# Mutating an antibody Fv against a bacterial DUF1937 protein

The starting Fv sits on its target, a bacterial DUF1937 domain-containing protein, mainly through the light chain.

Target sequence: MEKGLYYLAMPYQGTEEEKKYRTELSLKAVTEFLRQGIHVFAPLNYVNKIAEELALPSLEKRRGIVLPYLLDFLRVSKGMVVISMDGWENSWGVQQELKFCHEMQIPIYNMKPEQIYDDLAKILSAPLDQKQLNELLE

Starting Fv: VH: QVQLQQSGAELMKPGASVKISCKATGYTFTKYKIAWVKQRPGHGLEWIGEIEPKKGKTNYNEKFKGKATFTADTSSNTAYMQLSSLTSEDSAVYYCARQPLGTRAFAYWGQGTTLTVSS VL: DIQMTQTTSSLSASLGDRVTISCRASQDVYNLLNWYQQKPDGTVKLLIYYAYTLRSGVPSRFSGSGSGTDYSLTISNLEQEDIATYFCQQFSEDTVTFGGGTKLEIK

In silico complex, binder last:
Amino acid sequence: MEKGLYYLAMPYQGTEEEKKYRTELSLKAVTEFLRQGIHVFAPLNYVNKIAEELALPSLEKRRGIVLPYLLDFLRVSKGMVVISMDGWENSWGVQQELKFCHEMQIPIYNMKPEQIYDDLAKILSAPLDQKQLNELLE
Amino acid sequence: QVQLQQSGAELMKPGASVKISCKATGYTFTKYKIAWVKQRPGHGLEWIGEIEPKKGKTNYNEKFKGKATFTADTSSNTAYMQLSSLTSEDSAVYYCARQPLGTRAFAYWGQGTTLTVSS
Amino acid sequence: DIQMTQTTSSLSASLGDRVTISCRASQDVYNLLNWYQQKPDGTVKLLIYYAYTLRSGVPSRFSGSGSGTDYSLTISNLEQEDIATYFCQQFSEDTVTFGGGTKLEIK
Repeated sequence: MEKGLYYLAMPYQGTEEEKKYRTELSLKAVTEFLRQGIHVFAPLNYVNKIAEELALPSLEKRRGIVLPYLLDFLRVSKGMVVISMDGWENSWGVQQELKFCHEMQIPIYNMKPEQIYDDLAKILSAPLDQKQLNELLE
Repeated sequence: QVQLQQSGAELMKPGASVKISCKATGYTFTKYKIAWVKQRPGHGLEWIGEIEPKKGKTNYNEKFKGKATFTADTSSNTAYMQLSSLTSEDSAVYYCARQPLGTRAFAYWGQGTTLTVSS
Repeated sequence: DIQMTQTTSSLSASLGDRVTISCRASQDVYNLLNWYQQKPDGTVKLLIYYAYTLRSGVPSRFSGSGSGTDYSLTISNLEQEDIATYFCQQFSEDTVTFGGGTKLEIK
């Protein structure tokens, strides 16, 4: 596992209950990474209030403004960790981040929600291979 | 491998109707929309509209309402565009393109179908 | 409808040059803008989506820039295969519109 900044990706959009769960899960994951000495940037815990303050008229317009900002964080990250809860493969946001990592050759690591309290350095030692990544890209 | 194969060139008389096909292979047809685009010589690209094959839902550019009609056959993975009451202004190359449900980025295009309307 | 204007309809440049193609929208499109390449044989390819994001498989010499109403496509180190017409396209409204195109030729 290399030291440095990692980017934490996971699906967000859904019912209000799903959004609440995912935001709380993201916070728990960031906190546990920090306890284990691993630094991650998590969009869900950073940009949600910013996106609300932008007050743009649609989700799609909001995505247009926010996506480049998030990709700038990803560009400087040593790798991306994806929390692979049900439906993560079809998340618009996760798909944009996967495509970006593929183009920029940024390593991608997969983690299930129940693995948040595992040895996270071990998870960060096993990136997705090219075949796995190709199966996920649209 | 994603492919959109369009029907061949058409030579038509004014007042007739034509139906252009767009056969999709290499992906799940019902997961994506099909967009239709017109290109006249010396002109840019004009979006005609789109169809969501699963639901049959269409969205037309107002300019083409009454001119173009979209259908899709999920059993043959083929989208169709019918152009009615043809005039010389309908002479163009017509493209189909695959579009994700949540965005209008046209990553895969058909080869184009040339329509010539002449007296 | 949102009008997309590419004021330069034709552009000539030399191999190895840096070329910038401009696109102006009649109103803010919020980075909901794509760039396409149409080869002389009619083949159309998506190059860039969401104003900046390079499609997988597109050479890194292509890049997008801009915001609001003003966007650009830049080709660094121009190659022979880049002979094509380039279109911008917005999707910030229900009706999609394209720019008029910029034809790029090699001197």

Numbering is sequential along each chain. Light-chain Y30, N31, L32, Y50 and Y52 line the target's helical stretch from E60 to P68, and light-chain E93 forms a salt bridge with target K61. All structures and binding effects here are computed, not measured.

## 1. Light-chain L32Q+Y52R

With L32Q+Y52R, affinity will probably decrease. In the parent sequence, L32 rests against target E60 and K61, and Y52 covers target P68. Both replacements are more polar and may suit these nonpolar contacts poorly, but the mutant has no reliable pose to inspect.

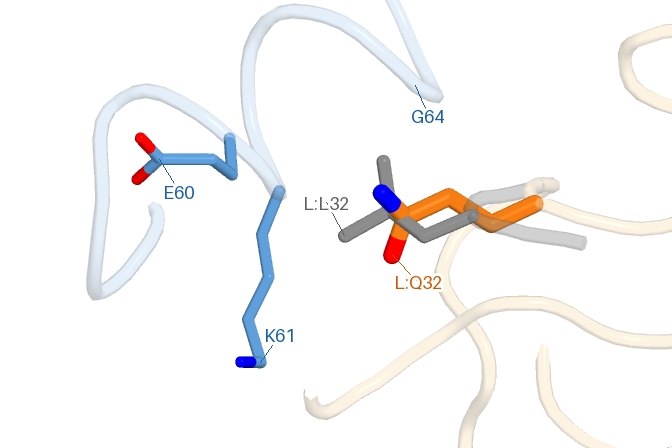
Light-chain L32Q beside target E60, K61 and G64, with the old side chain gray, the new one orange and target residues blue. These views use one predicted model apiece and draw its polar contacts as dashes; only those that persist from model to model count as bonds in the text.

## 2. Light-chain L32F

L32F alone worsens predicted affinity, and placement is again uncertain. Phenylalanine keeps this CDR-L1 position hydrophobic, so the surface at target E60 and K61 seems to need leucine's size and shape too.

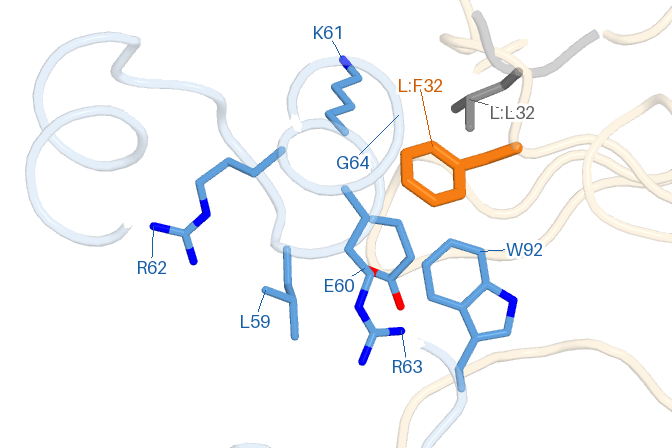
Light-chain L32F with target L59 through G64 and W92.

## 3. Light-chain Y30D+Y52L

Y30D+Y52L is predicted to perform worse than the parent sequence. Y30 spans target L56, K61 and I65, a largely hydrophobic patch that a short, charged aspartate is unlikely to cover. The ring over target P68 also goes, and without a dependable pose neither loss can be singled out.

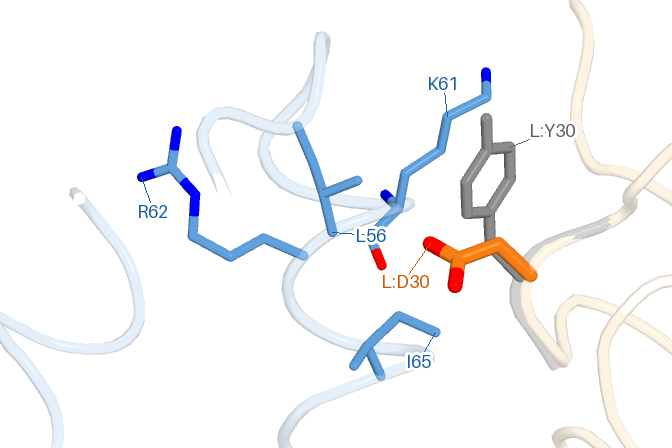
Light-chain Y30D, overlaid on the earlier pose, near target L56, K61 and I65.

## 4. Light-chain L32F+Y49S+Y52F

Given L32F+Y49S+Y52F, affinity is likely to fall. Framework Y49 only grazes target Q96 and K99, and F52 retains a ring that could cover target P68. The mutant docks ambiguously, and L32F, already unfavorable alone, could suffice to explain the result.

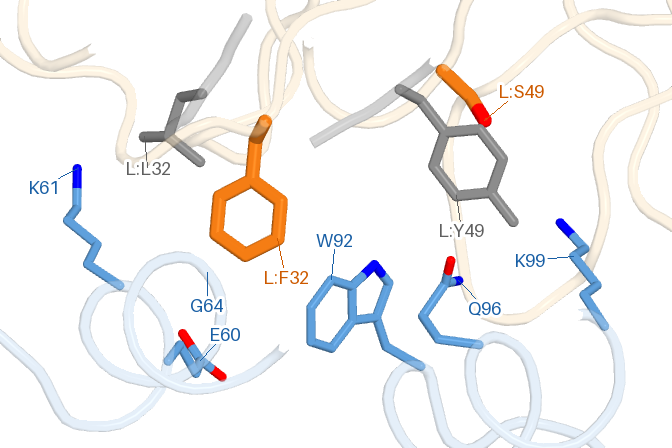
Light-chain L32F and Y49S with target E60, K61, W92, Q96 and K99.

## 5. Light-chain Y30K+L54F

For Y30K+L54F, modelled affinity is worse, with no clear pose. L54 merely brushes target E103, whereas Y30 packs broadly and lysine would bring a like charge near target K61. Since both charges have now fared poorly at position 30, I suspect the missing ring, though neither was tested alone.

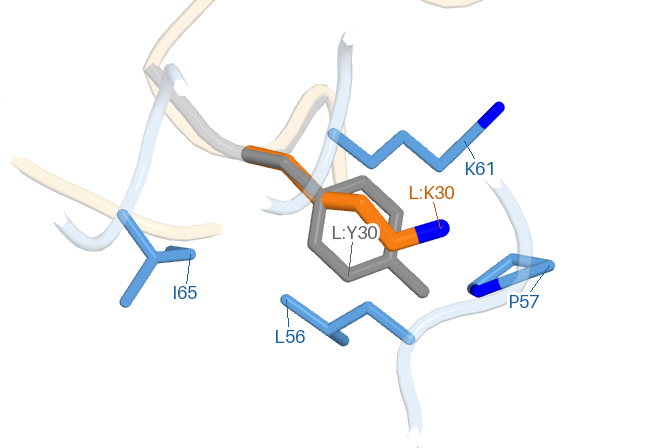
Light-chain Y30K, superposed on the earlier pose, near target L56, K61 and I65.

## 6. Heavy-chain P100S+T103D

P100S+T103D is predicted to outperform the parent sequence and replaces it. In CDR-H3, T103 only skims target E60, while D103 makes a salt bridge with target K99. Neither P100 nor S100 holds a steady contact, though losing proline could relax the loop. Hydrogen bonds also appear from heavy-chain K31 to the target's E138 backbone and from light-chain Y49 to target E103.

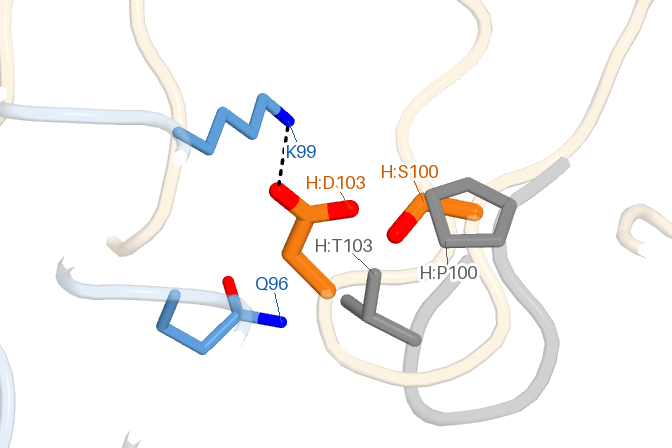
Heavy-chain T103D and P100S near target Q96 and K99, with the old binder laid onto the new pose.

## 7. Heavy-chain K31Y + light-chain S56N

With K31Y+S56N, affinity will probably drop sharply. K31 hydrogen-bonds to the backbone of target L136 and E138, and S56 to that of target E103. Such bonds depend on reach and geometry, which both mutations alter, but no trustworthy pose shows which matters.

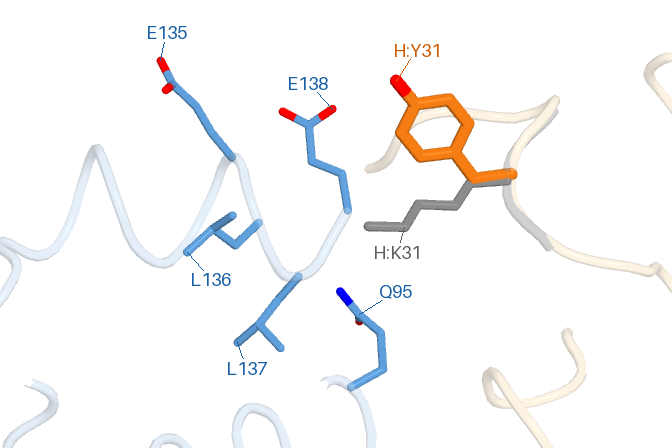
Heavy-chain K31Y, placed on the earlier pose, near target Q95 and E135 through E138.

## 8. Heavy-chain T28G + light-chain Y50H

T28G+Y50H greatly worsens predicted affinity and leaves the docking unresolved. Glycine lacks the side chain with which T28 can hydrogen-bond to target E138. Histidine offers a smaller, more polar ring where Y50 lies against target G64 and L67. Either could be costly.

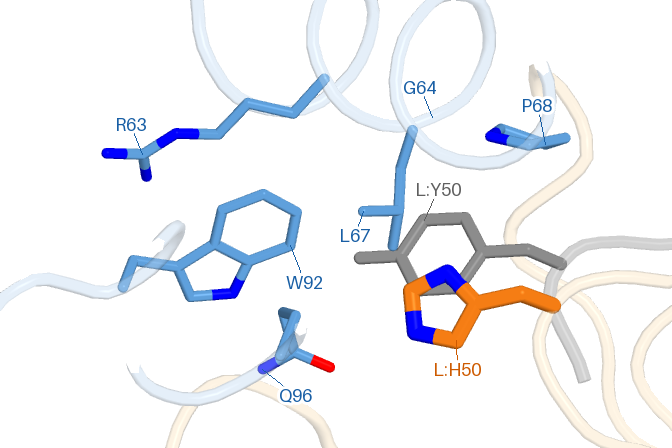
Light-chain Y50H near target G64, L67, P68 and W92.

## 9. Light-chain L32P

L32P is predicted to do far worse than the parent sequence, and no convincing pose emerges. Leucine now contacts target E60, K61 and G64. Proline reaches less far and constrains the backbone, so it may disturb CDR-L1 as well as that packing.

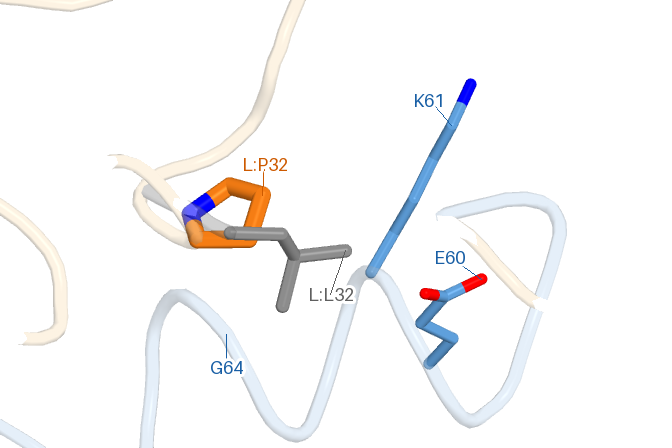
Light-chain L32P beside target E60, K61 and G64.

## 10. Heavy-chain D103T + light-chain E93D

Given D103T+E93D, expect a large decrease in affinity. Threonine removes the charge paired with target K99, and aspartate shortens the side chain paired with target K61. Two salt bridges are at stake, and the uncertain pose cannot separate their effects.

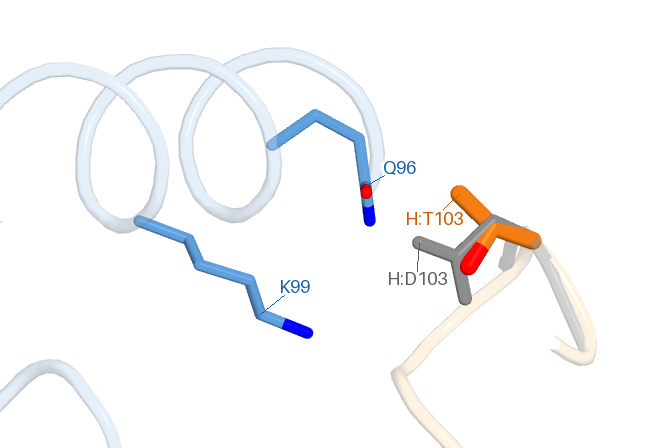
Heavy-chain D103T near target Q96 and K99.

## 11. Heavy-chain G102A + light-chain Y49Q

For G102A+Y49Q, computed affinity worsens and placement is doubtful. G102 lightly touches target W92 and Q96, where a side chain might alter the loop's fit. Glutamine may also fail to reproduce Y49's hydrogen bond to target E103.

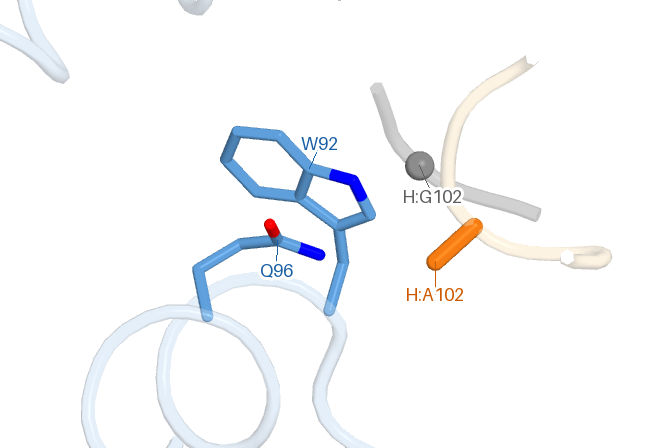
Heavy-chain G102A near target W92 and Q96.

## 12. Heavy-chain A107E

A107E is predicted to beat the parent sequence and is carried forward. Alanine has no steady contact, but glutamate reaches target K99 and forms a salt bridge, while heavy-chain D103 loses its own. This single mutation suggests that K99 is better served from position 107, or with both acids nearby.

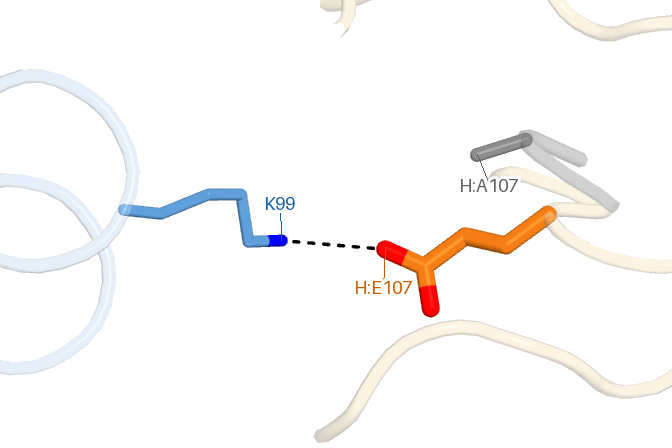
Heavy-chain A107E with target K99.

## 13. Heavy-chain Y32H + light-chain T53I

With Y32H+T53I, affinity will probably increase, and both mutations stay. T53 contacts target L71 and F100; isoleucine extends that packing to L67 and P68. Meanwhile, H32 gives up Y32's hydrogen bond to the target's E138 backbone. The better hydrophobic match is the likelier benefit, although it is not isolated.

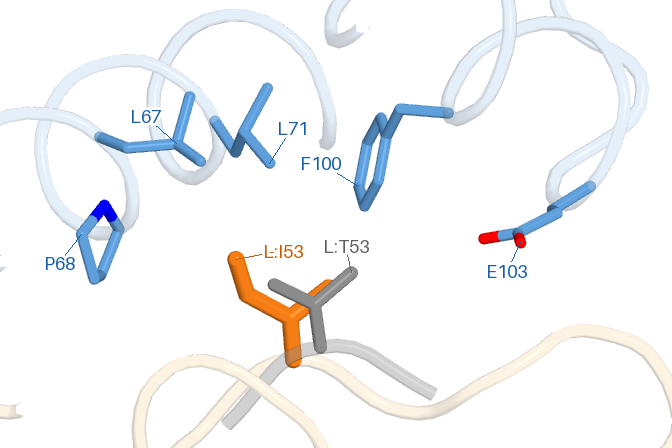
Light-chain T53I among target L67, P68, L71, F100 and E103.

## 14. Heavy-chain K33N+L101F + light-chain D94G

K33N+L101F+D94G improves predicted affinity and becomes the parent sequence. L101 makes only glancing contact, whereas F101 settles against target N90, W92 and Q95, and its backbone hydrogen-bonds to Q96. Position 33 remains without a steady contact, G94 just grazes target E60, and light-chain S92 loses a backbone hydrogen bond to target K61. The broad ring plausibly helps most, but the three mutations are assessed together.

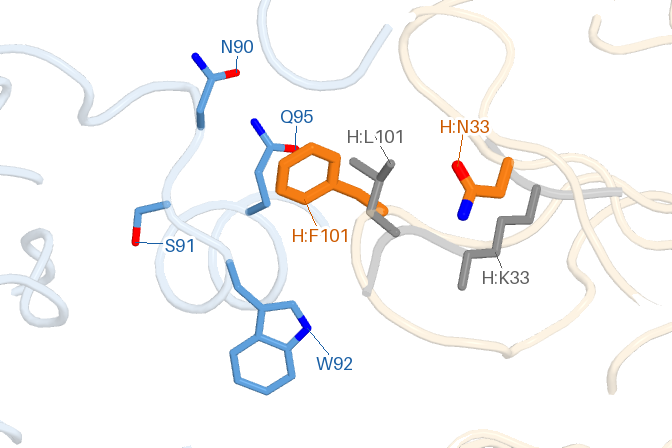
Heavy-chain L101F and K33N with target N90, S91, W92 and Q95.

## 15. Heavy-chain K31T+G102S + light-chain S56R

K31T+G102S+S56R is predicted to fare much worse than the parent sequence. S102 gains hydrogen bonds to target W92 and Q96, and R56 adds target H102 to the E103 contact. Heavy-chain D103 and R104 form salt bridges with target K99 and E60, respectively. However, T31 loses K31's hold on target E138, and heavy-chain F101 loses its W92, Q95 and Q96 contacts. These losses apparently outweigh the new bonds.

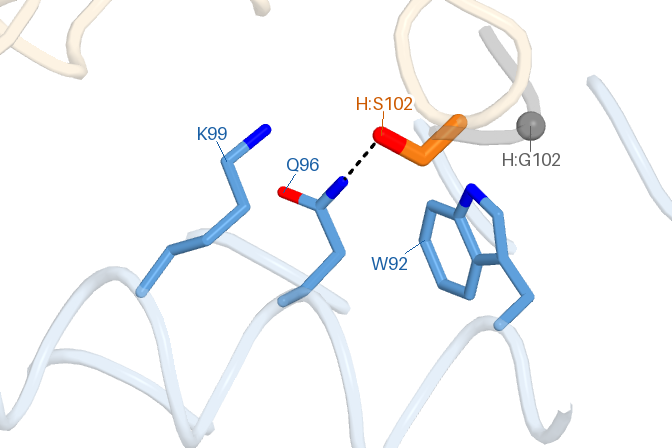
Heavy-chain G102S near target W92, Q96 and K99.

## 16. Heavy-chain H32F + light-chain S92A+E93D

Given H32F+S92A+E93D, affinity is likely to rise, and all three are kept. H32 only brushes target L137, while F32 packs against E138, which also gains hydrogen bonds from heavy-chain T28 and a salt bridge with heavy-chain R98. D93 loses the salt bridge to target K61, but A92's backbone hydrogen-bonds to that lysine. That bridge therefore looks dispensable here, pointing tentatively to D103T in mutant 10.

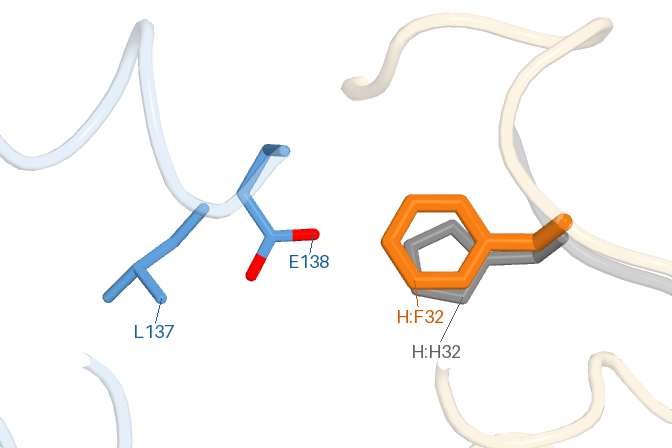
Heavy-chain H32F with target L137 and E138.

## The resulting design

Mutant 16 is the best overall, with a confidently modelled interface and far better predicted binding than the start.

Final Fv: VH: QVQLQQSGAELMKPGASVKISCKATGYTFTKFNIAWVKQRPGHGLEWIGEIEPKKGKTNYNEKFKGKATFTADTSSNTAYMQLSSLTSEDSAVYYCARQSFGDRAFEYWGQGTTLTVSS VL: DIQMTQTTSSLSASLGDRVTISCRASQDVYNLLNWYQQKPDGTVKLLIYYAYILRSGVPSRFSGSGSGTDYSLTISNLEQEDIATYFCQQFADGTVTFGGGTKLEIK

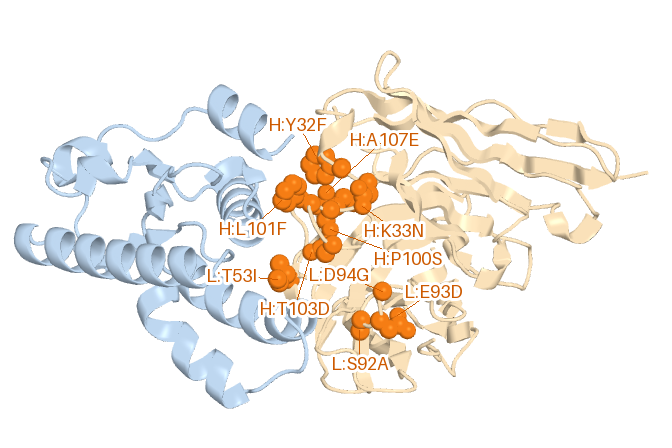
The final complex, with the target pale blue, the binder pale orange and side chains that differ from the start as orange spheres.

## What this target wants

On the light chain, the predictions favor tyrosines at 30, 50 and 52 and leucine at 32 against the target's L56 to P68 stretch. They also favor isoleucine at 53 against target L67 and L71, and Y49 bonding to target E103.

On the heavy chain, they favor an aromatic at 101 against target W92, glutamate at 107 for target K99, and aspartate at 103, which ends up hydrogen-bonding to target W92. T28, K31, F32 and R98 together hold the target's terminal L136 to E138 segment.

They disfavor phenylalanine or proline at light-chain 32 and, on weaker evidence from combined mutations, charges at light-chain 30 or replacing heavy-chain K31 and G102. Extra polar bonds seem a poor trade if they cost the packing of heavy-chain F101.